The target is the nucleic acid binding OB-fold tRNA/helicase-type protein from Methanococcus voltae.

Target sequence: MGEFMIRYVAYKIKPEEFLNNEISNKALNLDGKYIHRVRILGKVSNITQEGVKTFQVNDVIVKDFENISENKFEEGDLIDVIGRIGIYNDERYVSIEVISNKSKNAEKWTMLREKEIEETRKYVNDEGNQSYNRDEYQESEFSGSGNSGDGFGDMENEALEELFGELDAKDNVLDVIRNNNEIGYYDILDLVEISEEELDGILEELIDNSEIYEPKPRVYREM

Starting minibinder sequence: DLLRRVKDKVIELKSQGYSAGEVEEKAYDFTEEGVKREGLTEEVWIRLMFVVTDVSDLLFTRR

This is the structural model for those sequences.
Amino acid sequence: MGEFMIRYVAYKIKPEEFLNNEISNKALNLDGKYIHRVRILGKVSNITQEGVKTFQVNDVIVKDFENISENKFEEGDLIDVIGRIGIYNDERYVSIEVISNKSKNAEKWTMLREKEIEETRKYVNDEGNQSYNRDEYQESEFSGSGNSGDGFGDMENEALEELFGELDAKDNVLDVIRNNNEIGYYDILDLVEISEEELDGILEELIDNSEIYEPKPRVYREM
Amino acid sequence: DLLRRVKDKVIELKSQGYSAGEVEEKAYDFTEEGVKREGLTEEVWIRLMFVVTDVSDLLFTRR
């Protein structure tokens, strides 16, 4: 039960980096980092709907298995896509999960993405520099894996994953309480699959925020 | 401090039912205004926009 959830934050890459780097085990090898979820900004072309909807983002093949791209763009639009890496018959593609149309401020978004990628690559290639924010960034020698990246990106991704792991669990706890009208502590614990320490903290927060209350010891109810 | 407000803004916009594109567009405006108001540099602005998109990714993708 130790590896309850591994959540990969999308790693920002250039379209050509997706195309020109080795993919194995549904992970892109970008300079020794194995990336499972990508974010790619580019222009839409070659939209087809023969079976699974398929289009290209600057020559990157994107497939929409969940039908989320209907009415989101037209050919030539600048879009930002997030998805997981796939291969079919030796053809690499992105299985889209999120799409954002960035055409309104295309020039600004394009320049921002270029600077974001440039900034990320500085830290990967700079052995002596840990972080510019001078925070308590701890170089974790263990994690250069997955979408975590390393250097600045690793620290920010790790902090964000921790934050959103807590937020997601909090929403799940609240939903469980709401859907069950009144529910006991250990029943919540079984349904949400988190540690007692995490559940204790979540319940305390929800009570402090007046979202739930404890009508009986270890029994919770939505306010 | 602006960093925390940017994170909270993205979360707030998601909770209001906006799409990923709408969240990021609105958070862009919020972040740019905050950077200008506090006289911060372009480098800080870029880092904050990194946060906007990373937070958005986590909110809109599945586990």

Every structure and every effect on binding described here comes from computation, not experiment.

## Design 1: Met49 to Glu

Would the Met49 to Glu variant bind the target better or worse than the parent sequence, here the starting binder?

Result: Far worse, by prediction. In binder helix 3, Met49 rests against the target's Trp109 and Leu112. Glu keeps only Leu112, the binder shifts, and its Glu25 loses a hydrogen bond to target Trp109. A charge probably suits this hydrophobic patch poorly.

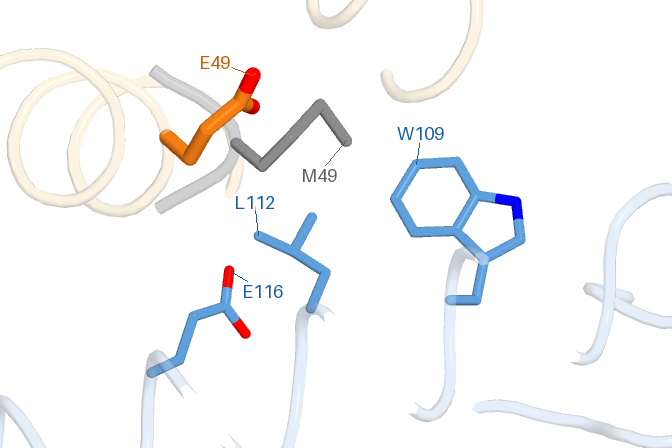
Met49 to Glu, with the old side chain gray, the new one orange, and target Trp109, Leu112 and Glu116 blue. Only one of the repeated predictions is pictured each time, with dashes for its possible hydrogen bonds; the text follows the consensus of the predictions, so the two can differ.

## Design 2: Ile46 to Val

Is Ile46 to Val bad news for binding?

Result: No, the predicted effect is neutral, and the parent sequence stays. Both side chains reach from helix 3 to the target's Leu112 and Lys115. Val is likewise branched and hydrophobic, and its missing carbon seems dispensable.

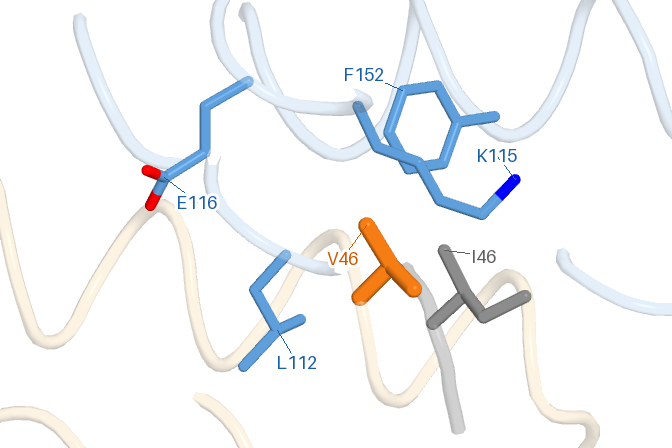
Ile46 to Val, with target Leu112, Lys115, Glu116 and Phe152.

## Design 3: Met49 to Gln

What happens to affinity when Met49 to Gln is introduced into the binder?

Result: Predicted affinity holds steady, and Met49 is retained. Like Glu, Gln keeps target Leu112 and loses Trp109, while binder Phe50 gains contact with target Lys115. Since Gln is similar in size to Glu but neutral, charge is the likelier cause of the earlier loss.

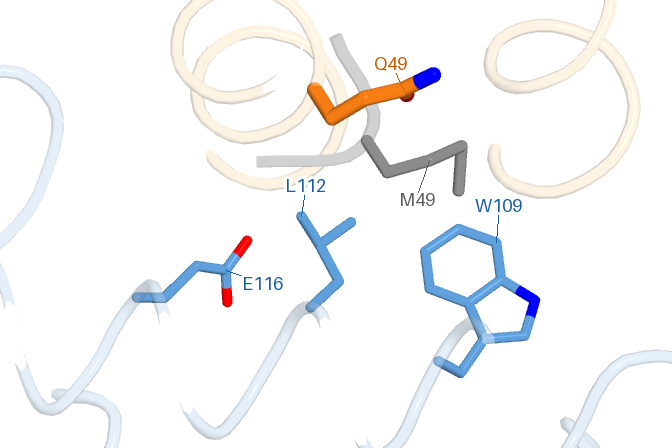
Met49 to Gln, with target Trp109, Leu112 and Glu116.

## Design 4: Phe60 to Trp, Thr61 to Ile

Do Phe60 to Trp and Thr61 to Ile together damage the interface?

Result: Yes, binding is predicted to suffer. At the end of helix 3, Trp preserves Phe's contact with target Val98. In the following loop, Ile gives up Thr's hydrogen bonds to target Arg7 and its contact with Ile82, and only grazes the surface. The missing hydroxyl may matter, but neither mutation is tested alone.

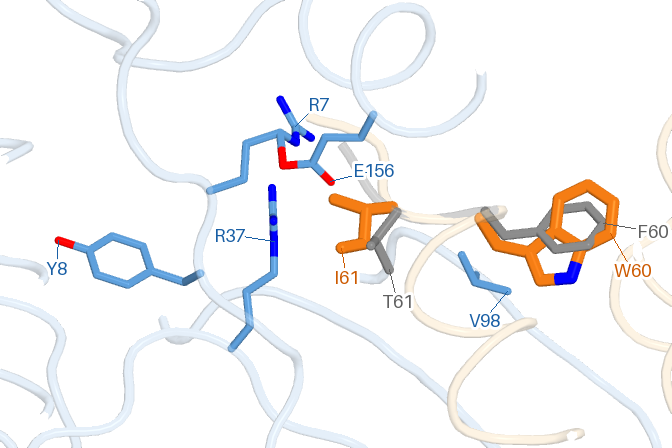
Phe60 to Trp and Thr61 to Ile, the old binder overlaid on the new pose, with target Arg7, Arg37 and Val98.

## Design 5: Glu42 to Thr, Asp57 to Arg

Is a variant with Glu42 to Thr and Asp57 to Arg likely to gain or lose affinity?

Result: A large loss is predicted. In the parent's helix 3, Glu42 only brushes target Lys115, whereas Asp57 forms a salt bridge with target Arg39 and touches Val9 and Ile82. The variant cannot be placed reliably. Repulsion between the new Arg and target Arg39 is plausible, though the two mutations' effects cannot be separated.

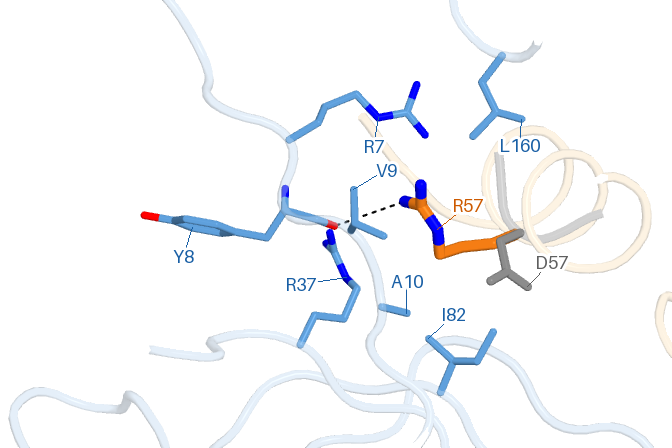
Asp57 to Arg, with target Arg7, Val9, Arg37 and Ile82.

## Design 6: Asp8 to Glu

Would Asp8 to Glu be a gain or a loss for binding?

Result: Neither, as modelled, so Asp8 stays. This helix 1 position makes no lasting contact with the target in either form, and the mutation preserves its charge.

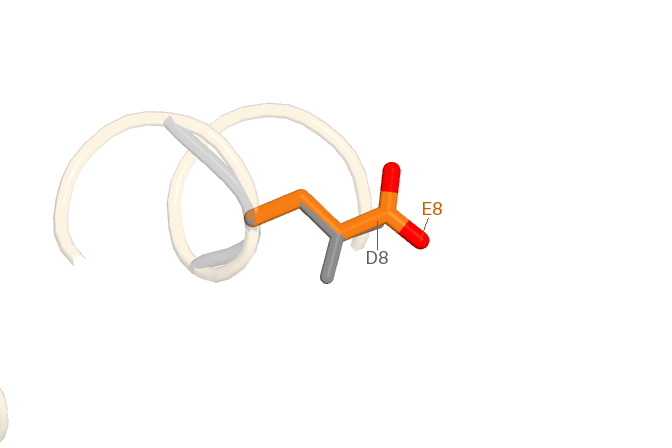
Asp8 to Glu, the old binder overlaid on the new pose, with no target residue near enough to draw.

## Design 7: Glu24 to Phe

Would the Glu24 to Phe variant bind better or worse than the parent sequence?

Result: It is predicted to bind far worse. In helix 2, Glu24 forms salt bridges with the target's Arg39 and Lys102, despite lying near its Asp80. Phe can form neither bridge, which may explain why no dependable binding arrangement emerges.

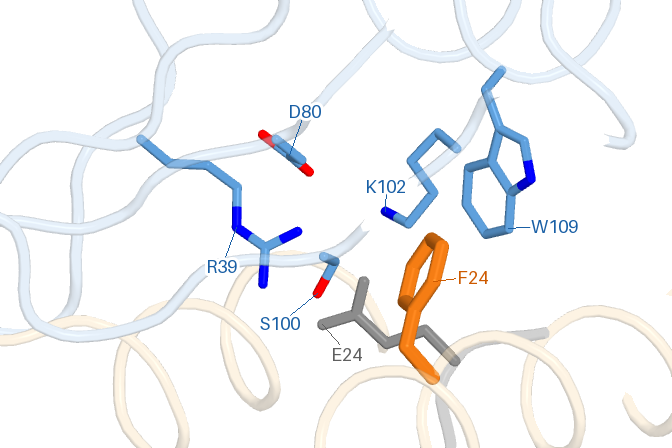
Glu24 to Phe, overlaid on the parent's pose, with target Arg39, Asp80 and Lys102.

## Design 8: Glu25 to Met

Is Glu25 to Met bad news for binding?

Result: Yes, predicted binding suffers severely. Glu25, also in helix 2, hydrogen bonds to the target's Asn105 and Trp109. Met has similar reach but is a poor hydrogen bond acceptor. The binder's placement becomes uncertain, suggesting that these bonds help position the helix.

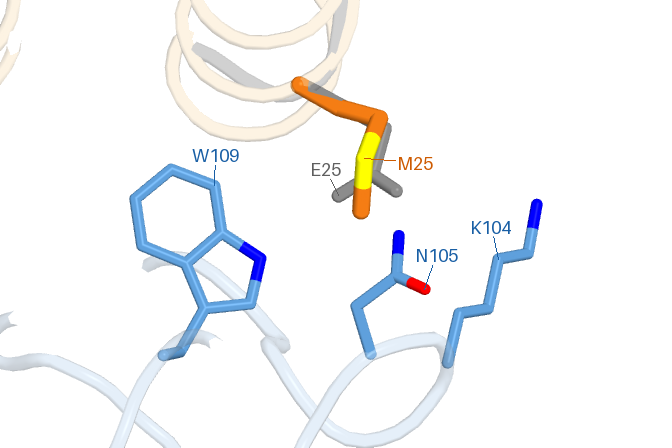
Glu25 to Met, overlaid on the parent's pose, with target Lys104, Asn105 and Trp109.

## Design 9: Gly21 to Pro, Glu25 to Ala

What happens to affinity when Gly21 to Pro and Glu25 to Ala are introduced together?

Result: Computed affinity falls sharply, and no trustworthy complex is obtained. In the parent's helix 2, the Gly21 backbone hydrogen bonds to target Ser100. Pro may disturb that close approach, and Ala cannot reproduce Glu25's side-chain hydrogen bonds. Either or both could be responsible.

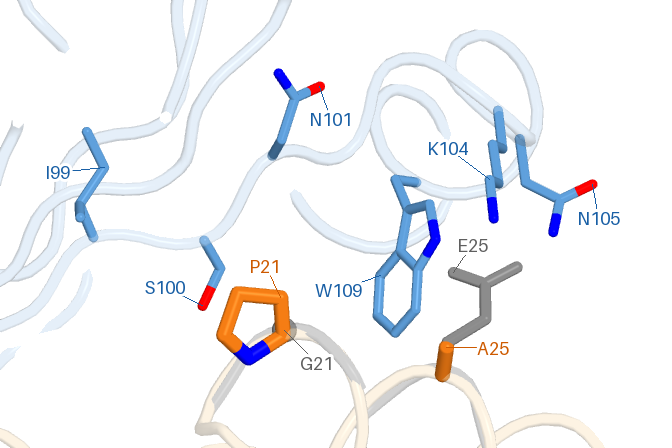
Gly21 to Pro and Glu25 to Ala, overlaid on the parent's pose, with target Ser100, Asn105 and Trp109.

## Design 10: Met49 to Arg

Does Met49 to Arg damage the interface?

Result: Yes, binding is expected to suffer. Arg keeps target Leu112 and adds a salt bridge to Glu116, but loses Trp109. The binder shifts, and its Gly21 and Glu25 lose their hydrogen bonds to the target. Both charges now rank below neutral Met and Gln, suggesting that this position prefers an uncharged side chain.

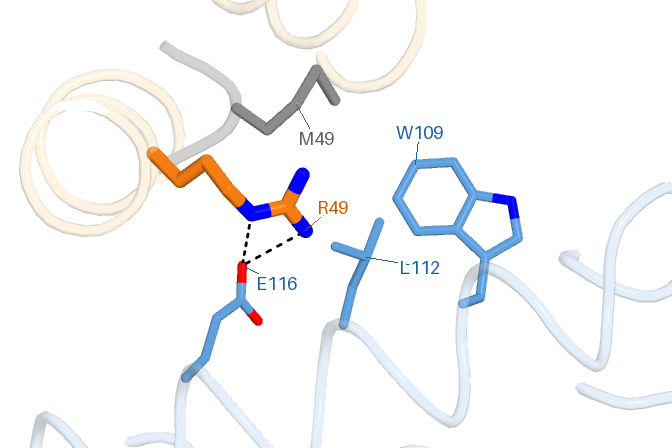
Met49 to Arg, with target Trp109, Leu112 and Glu116.

## Design 11: Glu24 to Lys

Is the Glu24 to Lys variant likely to gain or lose affinity?

Result: It is predicted to lose a great deal. Lys would put a positive charge beside Glu's former partners, target Arg39 and Lys102. No reliable placement is found, and any attraction to target Asp80 apparently fails to make up for the lost salt bridges.

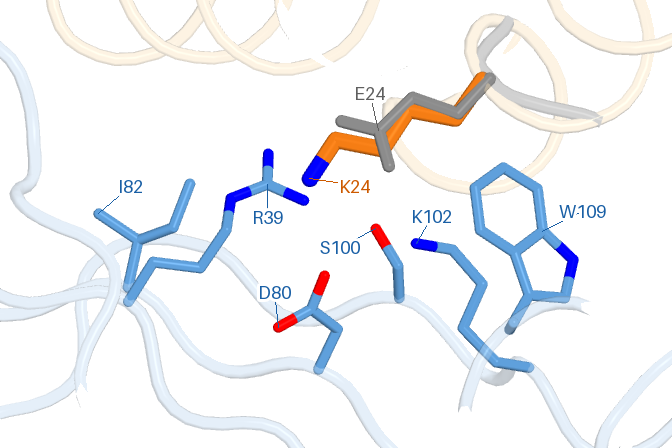
Glu24 to Lys, overlaid on the parent's pose, with target Arg39, Asp80 and Lys102.

## Design 12: Glu24 to Lys, Leu59 to Arg

Would Glu24 to Lys with Leu59 to Arg be a gain or a loss for binding?

Result: A large predicted loss, again with an uncertain complex. Leu59, in helix 3, has no consistent target contact in the parent sequence. Glu24 to Lys alone is already very costly, so the pair shows only that Arg59 does not rescue it.

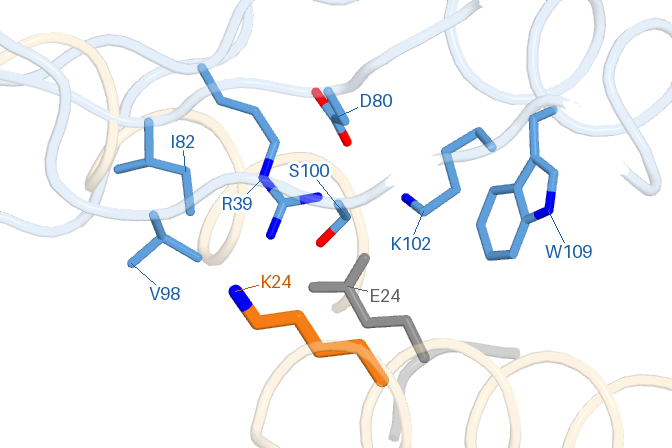
Glu24 to Lys, overlaid on the parent's pose, with target Arg39, Asp80, Val98 and Lys102.

## Design 13: Leu58 to Phe

Would the Leu58 to Phe variant bind better or worse than the parent sequence?

Result: Better, by prediction, and it becomes the parent sequence. In helix 3, Phe keeps Leu's backbone hydrogen bond and packing with target Arg7 but loses Val9. The binder shifts, and its Arg62 gains a salt bridge with target Glu66. The larger ring may fit the surface better, though the contacts do not clearly explain the gain.

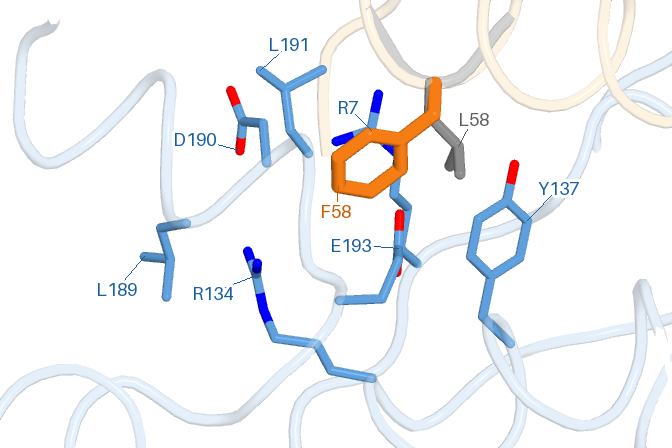
Leu58 to Phe, the old binder overlaid on the new pose, with target Arg7, Arg134, Tyr137 and Leu189.

## Design 14: Tyr28 to Met

Is Tyr28 to Met bad news for binding?

Result: No, predicted binding rises greatly, and Met28 joins Phe58 in the parent sequence. Tyr28, in helix 2, lies against the target's Lys108 and Trp109. Met keeps both and adds Asn105. As the pose adjusts, binder Ile46 picks up target Leu112, while binder Arg62 loses its bridge to target Glu66. A flexible side chain may follow this surface more closely than a rigid ring.

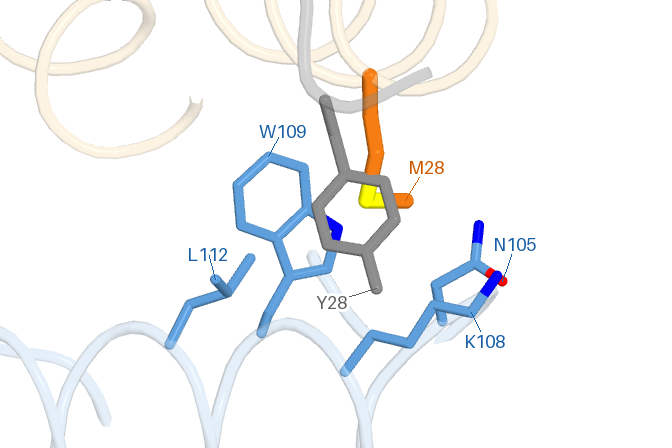
Tyr28 to Met, with target Asn105, Lys108, Trp109 and Leu112.

## Design 15: Ile11 to Thr, Met28 to Phe

What happens to affinity when Ile11 to Thr and Met28 to Phe are introduced together?

Result: Predicted affinity falls, and neither is kept. Position 11, in helix 1, has no persistent target contact in this parent or the variant. Phe28 touches target Asn105, Lys108 and Trp109 just as Met does, so the contacts leave the loss unexplained. A ring may fit less well, or polar Thr may weaken the binder's own packing.

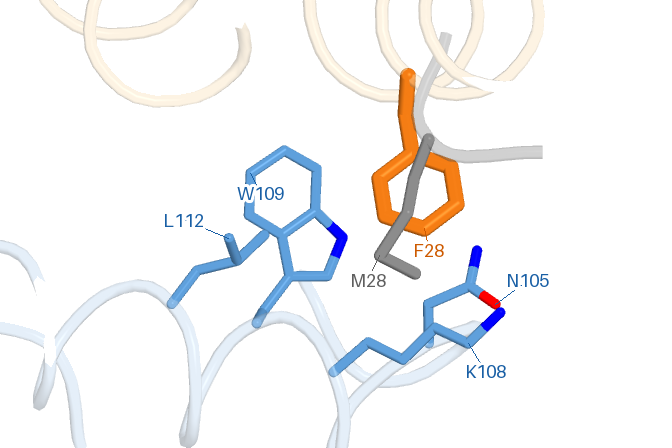
Met28 to Phe, with target Asn105, Lys108, Trp109 and Leu112.

## Design 16: Thr53 to Ser, Asp57 to Glu

Do Thr53 to Ser and Asp57 to Glu together damage the interface?

Result: No, they are predicted to benefit binding, and both enter the parent sequence. In helix 3, Thr53 hydrogen bonds to target Lys12 and touches Arg39, whereas Ser hydrogen bonds to target Arg39 and Glu116. Glu57 gives up Asp's salt bridge with target Arg39 and keeps Ile82, while its longer side chain hydrogen bonds to the backbone of target Ala10. The rearranged polar network probably helps, but the credit belongs to the pair.

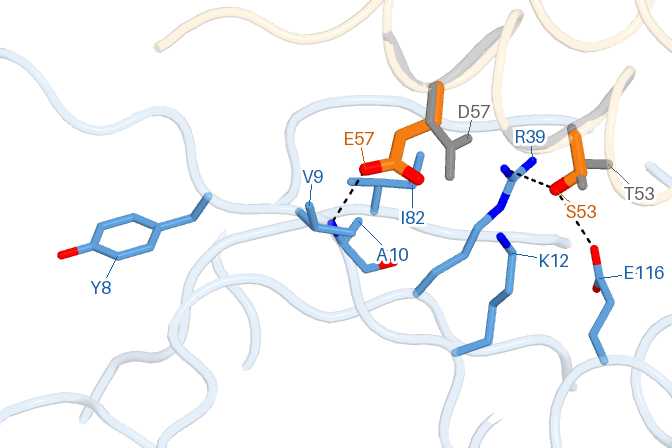
Thr53 to Ser and Asp57 to Glu, the old binder overlaid on the new pose, with target Ala10, Lys12, Arg39, Ile82 and Glu116.

## Design 17: Val55 to Leu

Is the Val55 to Leu variant likely to gain or lose affinity?

Result: Likely neither; computed affinity holds, and Val55 stays. This helix 3 position trades target Leu163 for Phe152. Binder Leu3 gains contact with target Leu160 and Phe164, while binder Phe58 loses target Phe164 and Leu167. These hydrophobic exchanges seem to cancel.

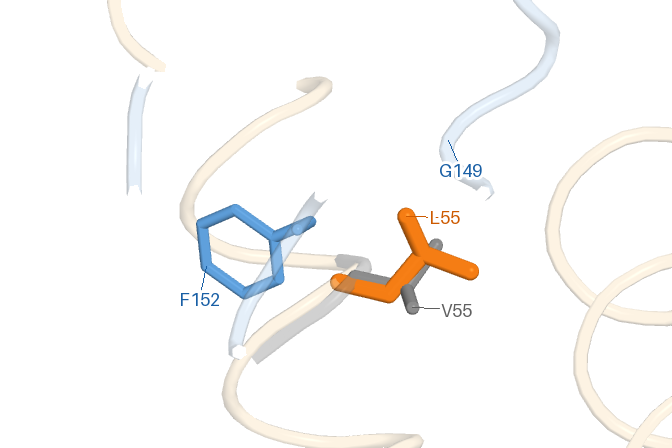
Val55 to Leu, the old binder overlaid on the new pose, with target Gly149 and Phe152.

## What the target wants from a binder

Design 16 is the best overall and is predicted to bind far better than the start. It carries Tyr28 to Met, Thr53 to Ser, Asp57 to Glu and Leu58 to Phe.

Final sequence: DLLRRVKDKVIELKSQGYSAGEVEEKAMDFTEEGVKREGLTEEVWIRLMFVVSDVSEFLFTRR

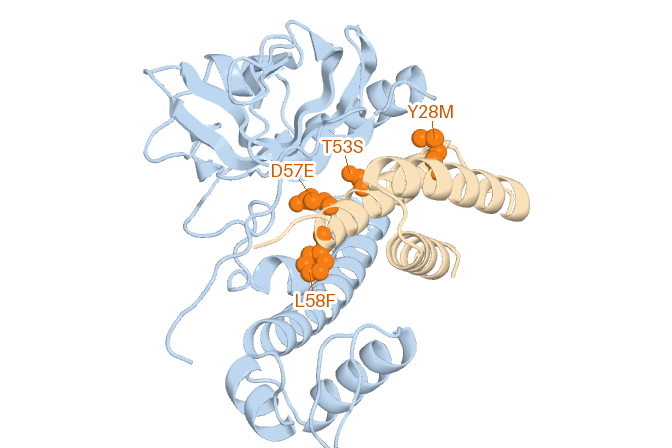
The final complex, with the target pale blue, the binder pale orange and the side chains that differ from the start as orange spheres.

On binder helix 2, the predictions favor acidic Glu24 facing target Arg39 and Lys102, Glu25 accepting hydrogen bonds from target Asn105 and Trp109, and flexible, hydrophobic Met28 against target Lys108 and Trp109.

On helix 3, they favor uncharged side chains beside target Leu112, with Ile or Val at binder position 46 and Met or Gln at 49. Further along, they favor small, polar Ser53 paired with the longer Glu57, and aromatic Phe58, which in the final model meets target Arg7, Phe164 and Leu167.

The predictions argue against removing the carboxylate at binder position 24 or 25, or placing a charge at 49. Pro21, Arg57 and the Trp60 and Ile61 pair also warrant caution in the binder, although the evidence against them comes only from combined mutations.